# Side-chain substitutions in a nanobody against a T9SS sorting domain

The binder, a nanobody, covered a surface of strands and adjoining loops on a T9SS type A sorting domain-containing protein from Bacteroidota, where hydrophobic side chains lay among acidic and basic ones. All structures were modeled, and every binding effect was a prediction drawn from them rather than a measurement.

Target sequence: MSDPTTVTQTGIKDDNVAASSVIDEEVSFEIAAYPNPVDGILNVSVRGIEEVDAALYIMDLSGKLISIQEMKTTAVTVDMSSYASGTYMIRYKDVQGRTGSLKITRK

Starting nanobody: EVQLVESGGGLVQPGGSLRLSCAASGGTSRTSAMGWFRQAPGKEREFVAAIGWLGGLTAYADSVKGRFTISADNSKNTAYLQMNSLKPEDTAVYYCAKFENGNYRDWGQGTLVTVSS

Predicted starting complex, target first:
């Protein structure tokens, strides 16, 4: 929990797209996971969404699916204890089409 | 009891296109997906593309990105693989597979794609 490098860089990329805000069904939200690296249980959470109805797609770097898990609350756990060491992509996709991606290292 | 039937394979010249279909006999769930794999003679089976049923999230192997497009028609329980700009190294038997419960558990018998110059 006292690993500020995992939560650092709240300092903002000054990507002033002053042009457009969210369009269609895309809304600003945040997806996060910890601990990273992980050797057991990964905590995955989202912020900025009132009701979560989504799937988490866990895949290797080649894009091959390892697991699909429903996410119906703003926080869930993913058991990665049986996963081989390496890098995985966790991709969030909800029924409204919002998406997010995280790279996670399994120790 | 899920049966997967691939179709659409054939002989095509380099630069050509083919569209593969995979019809599944079972239902889908929100946590299922369809994938395409391929196996060339003397090589291991390799991942090509996948599409998830919830929201249609897609994934591709690097070797096919930008050339192949996976799609699905949930009402027909069918997945498609549009293959454009085909190269001789795309020659393989293409298999569809259904991902459920953490595994690609059901596999089709394969459809041959030959890209010959």
């Amino acid at each position: 929990m006292s690993d500020p490098t995992t939560v650092t860089q709240t300092g903002i990329k000054d990507d002033n797209v002053a042009a457009s805000s969210v369009i269609d069904e895309e809304v600003s939200f945040e997806i996060a996971a910890y601990p990273n690296p992980v050797d057991g249980i990964l905590n995955v959470s989202v912020r900025g969404i009132e009701e979560v109805d989504a799937a988490l797609y866990i895949m290797d770097l080649s894009g091959k699916l390892i697991s699909i898990q429903e996410m119906k609350t703003t926080a869930v756990t993913v058991d990665m204890s049986s996963y081989a060491s390496g890098t995985y992509m966790i991709r969030y996709k909800d029924v409204q089409g919002r998406t997010g991606s995280l790279k996670i290292t399994r120790k | 009891e899920v049966q997967l039937v691939e179709s659409g394979g054939g002989l095509v010249q380099p630069g050509g296109s083919l569209r593969l279909s995979c019809a599944a006999s079972g239902g889908t769930s929100r946590t299922s997906a369809m994938g395409w794999f391929r196996q060339a003679p003397g090589k291991e089976r390799e991942f090509v593309a996948a599409i998830g049923w919830l929201g249609g999230l897609t994934a591709y192997a690097d070797s096919v990105k930008g050339r192949f497009t996976i799609s699905a028609d949930n009402s027909k329980n069918t997945a498609y693989l549009q293959m454009n700009s085909l190269k001789p190294e795309d020659t393989a038997v293409y298999y569809c597979a259904k991902f459920e419960n953490g595994n690609y558990r059901d596999w089709g018998q394969g459809t041959l794609v030959t890209v010959s110059s």

Numbering ran sequentially along each chain, not by an antibody scheme. Each mutant was made from, and compared with, the best design so far, called the incumbent.

Mutant 1. Leu57Ile, in CDR2, improved predicted affinity and became the incumbent. Both isomers packed against target Tyr57, Arg91 and Lys93. Nearby, binder Arg30 gained packing on target Asp53 and Ala54, while binder Leu54 lost several contacts. This exchange did not clearly explain the gain.

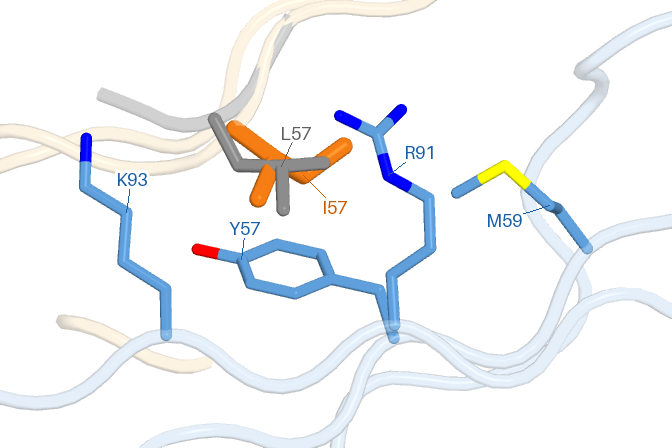
Leu57Ile beside target Tyr57, Met59, Arg91 and Lys93, with the old side chain gray, the new one orange and target residues blue. Dashes in these pictures mark polar contacts in a single prediction; the description keeps to bonds found in a majority of the models.

Mutant 2. Introducing Thr31Phe in CDR1 was predicted to lower binding sharply. Threonine had rested on target Ile68 and Glu70, but the mutant could not be placed reliably on the target. The ring was probably too large for this site.

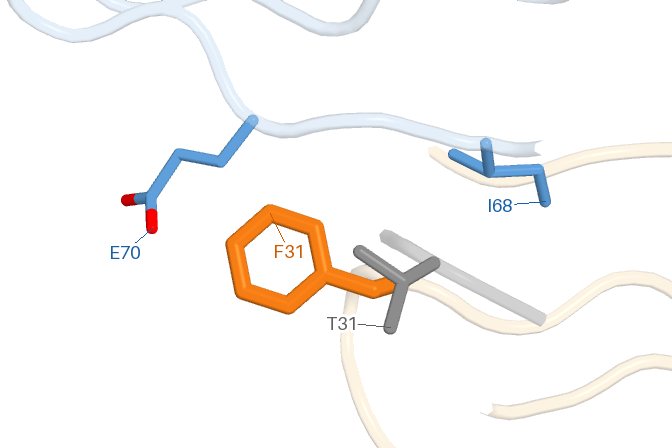
Thr31Phe near target Ile68 and Glu70.

Mutant 3. In the model, Tyr104Phe in CDR3 greatly weakened the interface. Tyrosine had packed on target Lys64 and Leu65, and without its hydroxyl no dependable complex emerged. Those packing contacts did not explain why the hydroxyl should matter.

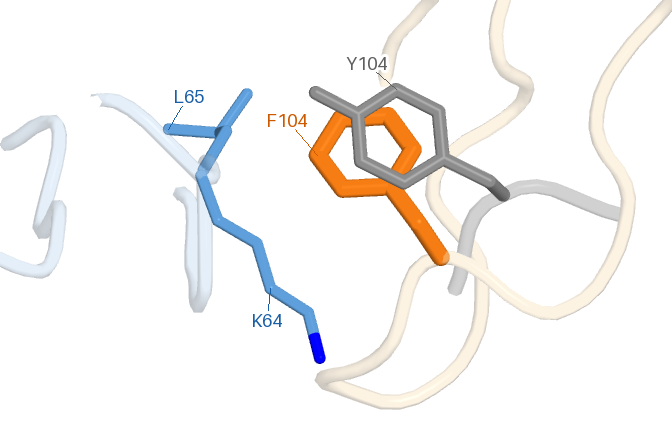
Tyr104Phe near target Lys64 and Leu65.

Mutant 4. The Gly55Lys mutant was predicted to engage the target far less strongly than the incumbent. The backbone of this CDR2 glycine had hydrogen-bonded to target Lys93, whereas the mutant's binding mode was uncertain. A side chain may have disturbed the loop, with charge repulsion adding to the cost.

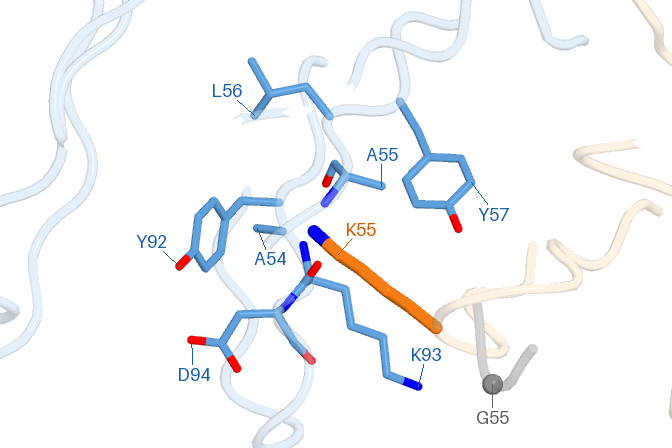
Gly55Lys laid onto the earlier design's pose, near target Tyr57, Lys93 and Asp94.

Mutant 5. Against the incumbent, Gly52Ser with Ile57Gln likely lost heavily on binding, and no trustworthy complex was obtained. Binder Gly52 had only grazed target Tyr57, while Ile57 had packed on it and on target Arg91 and Lys93. Crowding at 52 or a polar amide at 57 could have been responsible.

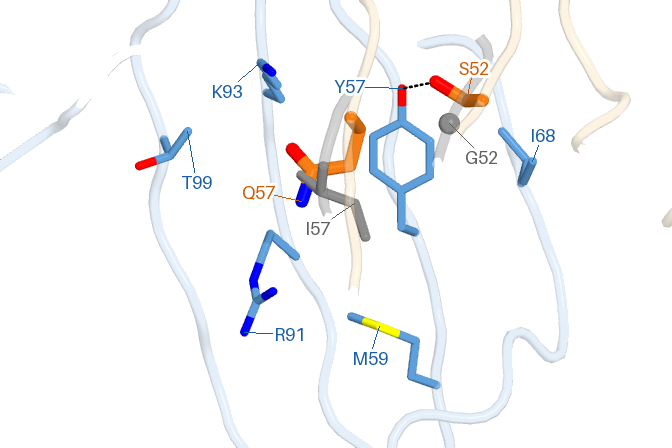
Ile57Gln and Gly52Ser among target Tyr57, Met59, Arg91 and Lys93.

Mutant 6. Arg30Glu with Gly52Lys severely compromised predicted affinity and left the nanobody's placement unresolved. Arg30, in CDR1, had formed salt bridges with target Asp53 and Glu70, which would be expected to repel a glutamate. The bulky lysine beside target Tyr57 might also have contributed.

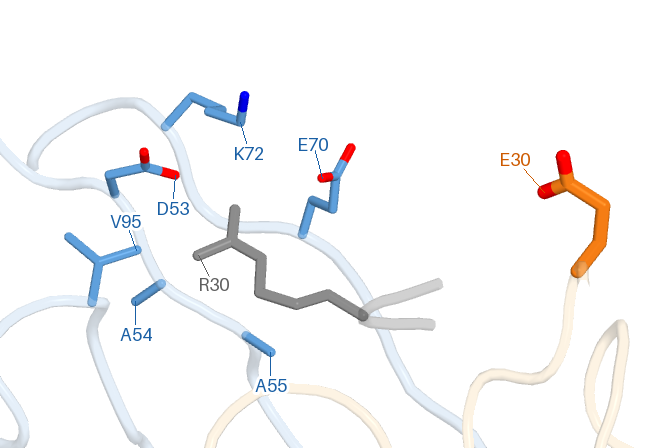
Arg30Glu laid onto the earlier design's pose, near target Asp53, Glu70 and Lys72.

Mutant 7. Introducing Arg30Ser alone was predicted to lower binding greatly, again without a reliable complex. Serine is short and neutral, and could not replace either salt bridge. Arginine's pairing with the acids apparently outweighed its closeness to the positive target Lys72.

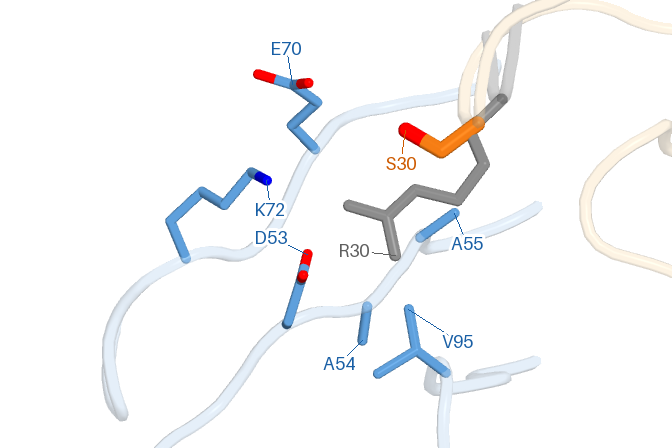
Arg30Ser near target Asp53, Glu70 and Lys72.

Mutant 8. The model indicated that Arg30Lys weakened the interface substantially. Lysine kept the salt bridge to target Asp53 and stayed near target Lys72, but lost the bridge to Glu70 and the backbone hydrogen bond to Asp53. Binder Phe47 and Tyr104 each lost a contact too. Charge alone seemed insufficient, perhaps because spanning both acids required arginine's broad guanidinium group.

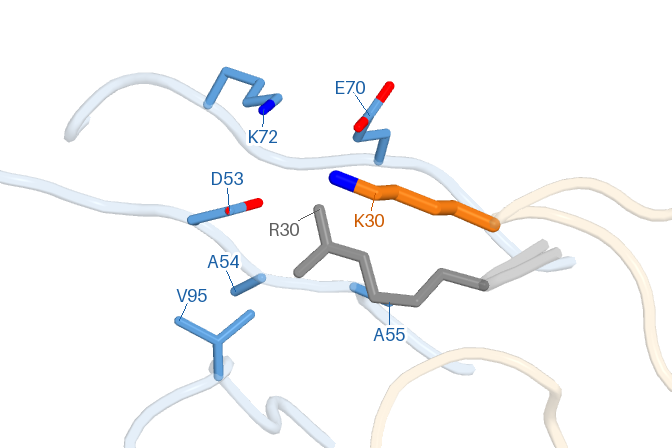
Arg30Lys near target Asp53, Glu70 and Lys72.

Mutant 9. The Thr31Ser mutant was expected to bind less strongly than the incumbent. Lacking threonine's methyl group, serine merely brushed target Ile68 and no longer packed on Glu70, and binder Arg30 lost its salt bridge to that glutamate. Together with mutant 2, this suggested a site fitted closely to threonine's size.

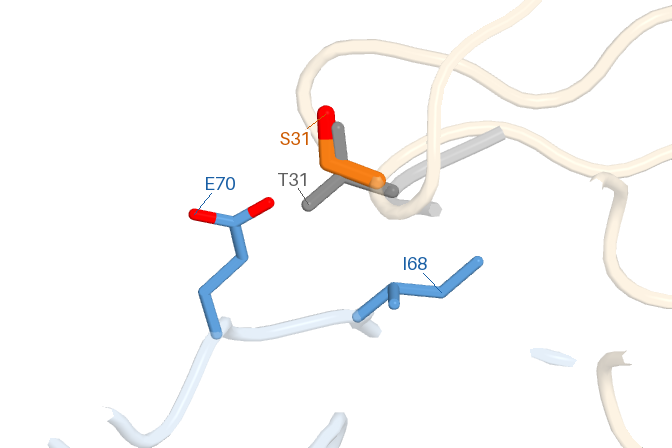
Thr31Ser near target Ile68 and Glu70.

Mutant 10. Gly56Glu likely fell far behind the incumbent on binding. The glycine backbone had hydrogen-bonded to target Lys93, and the mutant gave no convincing complex. Any attraction to that lysine may have been outweighed by lost loop flexibility or repulsion from target Asp94.

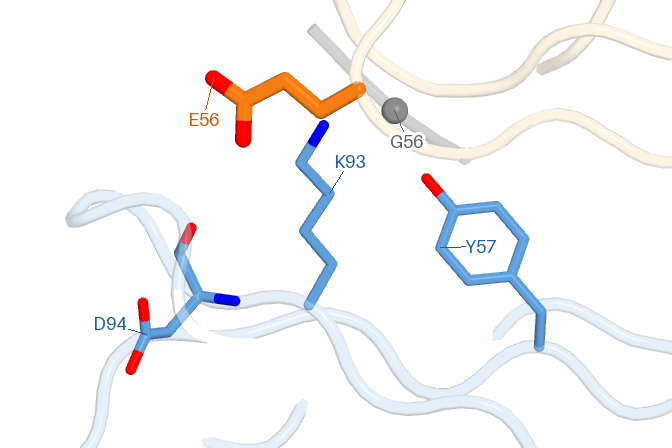
Gly56Glu laid onto the earlier design's pose, near target Tyr57, Lys93 and Asp94.

Mutant 11. Predicted affinity for Gly55Ala with Tyr104Gln was severely compromised, and the binding mode was unclear. The pair altered both the backbone that bonded to target Lys93 and the ring that covered target Lys64 and Leu65. Both positions had already proved sensitive, so neither could be singled out.

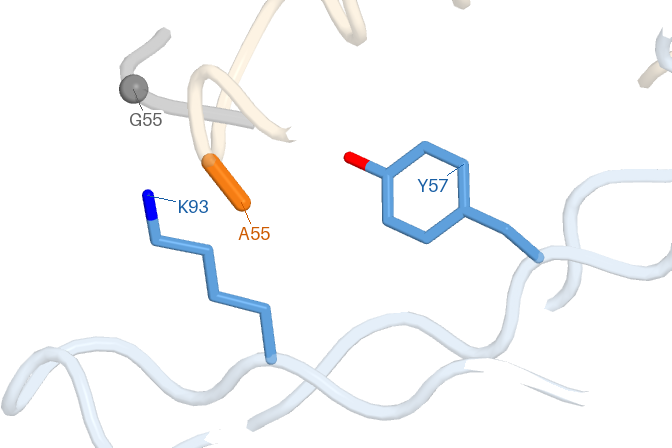
Gly55Ala laid onto the earlier design's pose, near target Tyr57 and Lys93.

Mutant 12. Introducing Ile57Phe was predicted to raise binding, and this mutant became the incumbent. The ring kept the contacts with target Tyr57, Arg91 and Lys93 and also reached Met59 and Leu65, probably filling a hydrophobic patch more completely. Binder Leu54 regained its packing on target Ala54 and Ala55 and its backbone bond to target Tyr57, although binder Arg30 lost some packing and Gly55 its hydrogen bond.

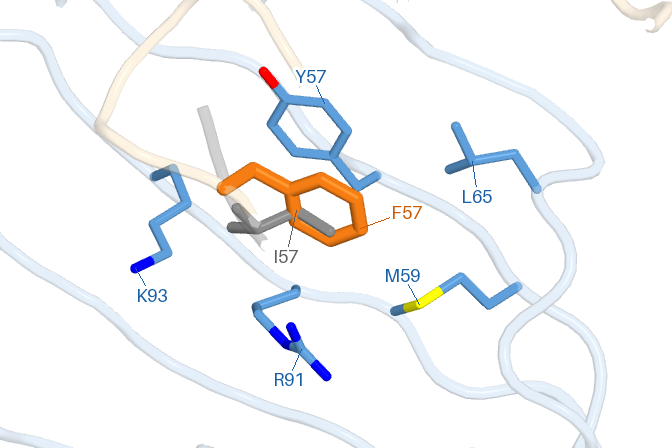
Ile57Phe among target Tyr57, Met59, Leu65, Arg91 and Lys93.

Mutant 13. According to the model, Ser32Gly with Phe57Ile greatly weakened the interface. Binder residue 32 made only marginal contact with target Ile68 in either form. Isoleucine gave up target Met59 and Leu65, and binder Leu54 lost target Asp94 and Val95. Undoing mutant 12 probably explained part of the drop, and a looser CDR1 may have added to it.

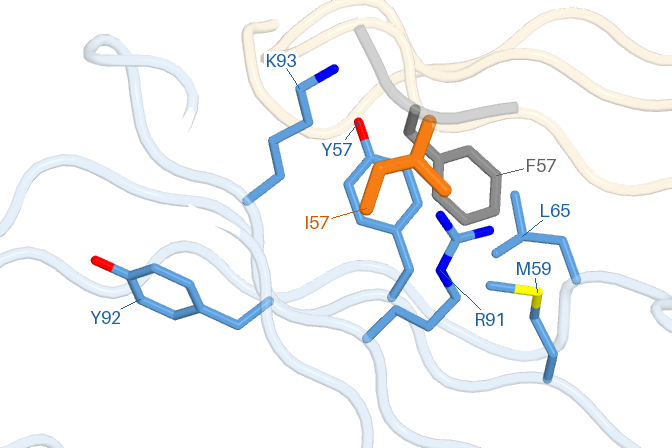
Phe57Ile among target Tyr57, Met59, Leu65, Arg91 and Lys93.

Mutant 14. The Phe99Tyr mutant, altered in CDR3, was predicted to bind much less strongly than the incumbent. Phenylalanine had packed along target Leu65, Ile66, Ser67 and Ile68. Tyrosine hydrogen-bonded to the Ile66 backbone but packed only on Leu65 and Ile68, while binder Phe37 and Phe47 lost framework contacts with the target's Ser62–Lys64 loop. Accommodating the hydroxyl may have shifted the nanobody, at a cost that new hydrogen bonds did not repay.

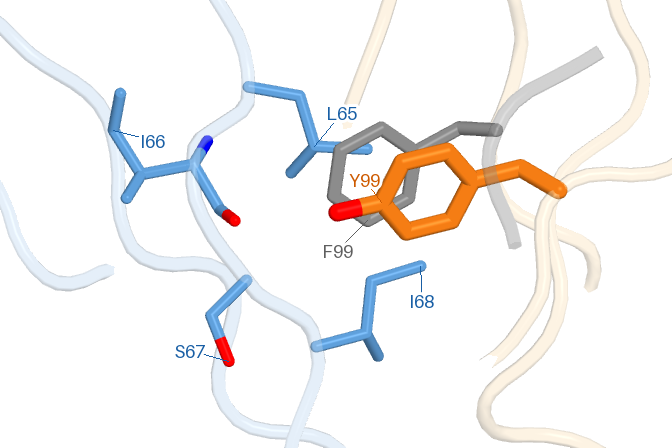
Phe99Tyr along target Leu65, Ile66, Ser67 and Ile68.

Mutant 15. Ala59Val, in CDR2, likely tied with the incumbent on binding and was not retained. Valine packed on target Met59 and Gly63, which alanine had scarcely reached. There was apparently room for the larger group but little to gain from it.

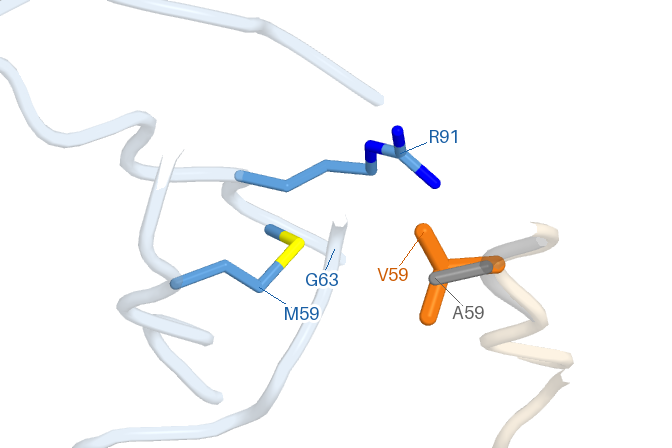
Ala59Val near target Met59, Gly63 and Arg91.

Mutant 16. Gly55Leu compromised predicted affinity. Glycine had by then only skimmed target Lys93 and Asp94, whereas leucine packed on Lys93 and Val95 and made a backbone bond to Lys93. However, binder Leu54 lost its hold on target Ala54, Ala55 and Tyr57. As with lysine and alanine here, an added side chain may have distorted the loop.

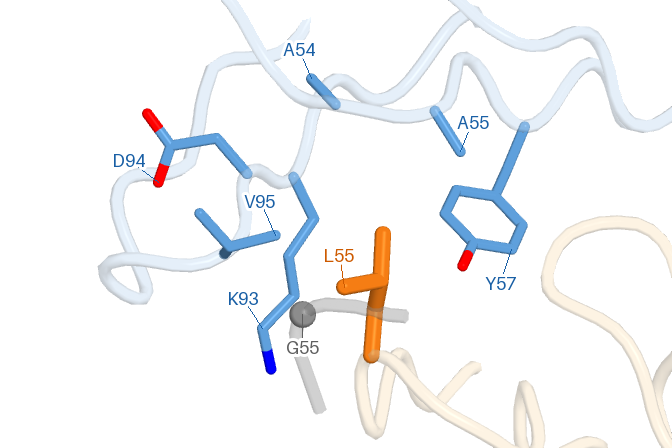
Gly55Leu near target Tyr57, Lys93, Asp94 and Val95.

Mutant 17. Introducing Ala59Val with Gly102Asn was predicted to raise binding, and both were carried forward. Valine again packed on target Met59 and Gly63. In CDR3, where glycine had only grazed target Ile66, asparagine packed against and hydrogen-bonded to target Ser67 and also bonded to the Ile68 backbone. Since valine alone had been neutral, the gain probably came from this amide pairing with the target strand.

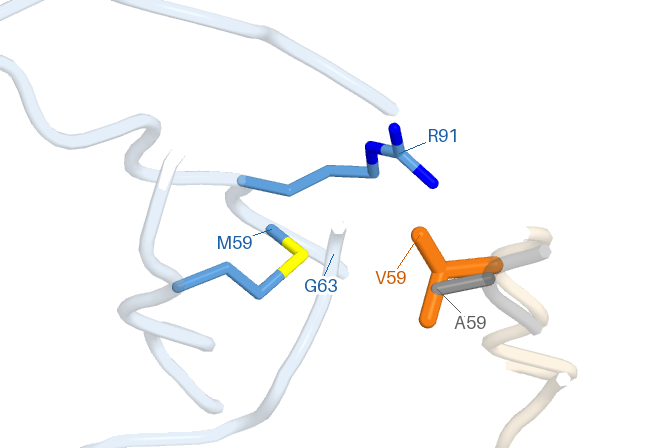
Ala59Val near target Met59, Gly63 and Arg91.

Mutant 18. In the model, Leu54Arg with Phe99Met weakened the interface greatly. Arginine exchanged leucine's packing on target Ala54, Ala55, Asp94 and Val95 and its backbone bond to Tyr57 for a salt bridge with Asp53, close to the like-charged Lys72. Methionine failed to reach target Ile68, and binder Thr58 lost its backbone bond to target Arg91. Lost packing was a plausible cause, but the two substitutions could not be separated.

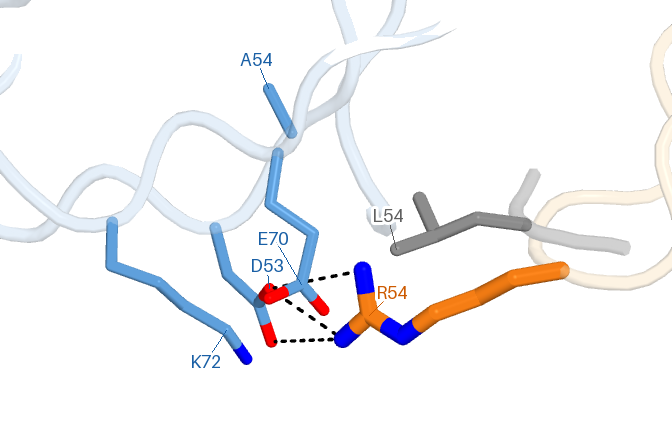
Leu54Arg near target Asp53, Ala54, Glu70 and Lys72, with the old binder laid onto the new pose.

The best design was mutant 17, which differed from the start by Leu57Phe, Ala59Val and Gly102Asn. Its interface was modeled with confidence, and its predicted binding was far better than that of the starting nanobody.

Final nanobody: EVQLVESGGGLVQPGGSLRLSCAASGGTSRTSAMGWFRQAPGKEREFVAAIGWLGGFTVYADSVKGRFTISADNSKNTAYLQMNSLKPEDTAVYYCAKFENNNYRDWGQGTLVTVSS

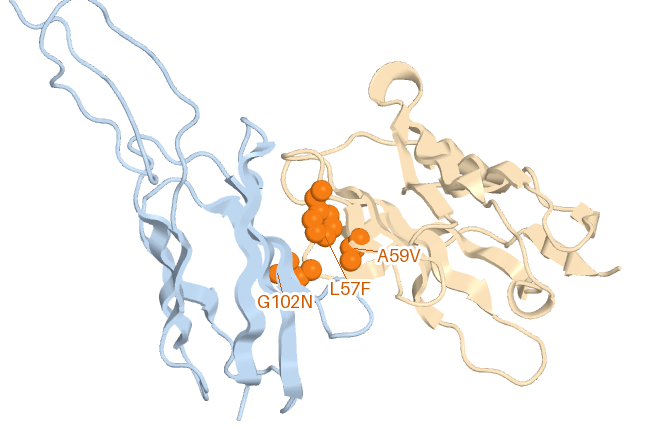
The final complex, with the target pale blue, the binder pale orange and side chains differing from the start shown as orange spheres.

The predictions favored an aromatic ring at binder position 57, covering target Tyr57, Met59, Leu65, Arg91 and Lys93. They favored arginine at 30 to bridge target Asp53 and Glu70, with threonine beside it at 31. In CDR3, they preferred phenylalanine at 99 along the target's Leu65–Ile68 stretch, asparagine at 102 for hydrogen bonding, and tyrosine at 104. Binder Leu54, the Thr58 backbone and the framework's Phe37 and Phe47 completed the interface, though none was tested alone, and position 59 accepted alanine or valine. The models argued against replacing the binder's glycines at 55 and 56, resizing residue 31, substituting lysine for arginine at 30, or interchanging phenylalanine and tyrosine at 99 and 104. New contacts tended to help only when the existing packing was largely preserved.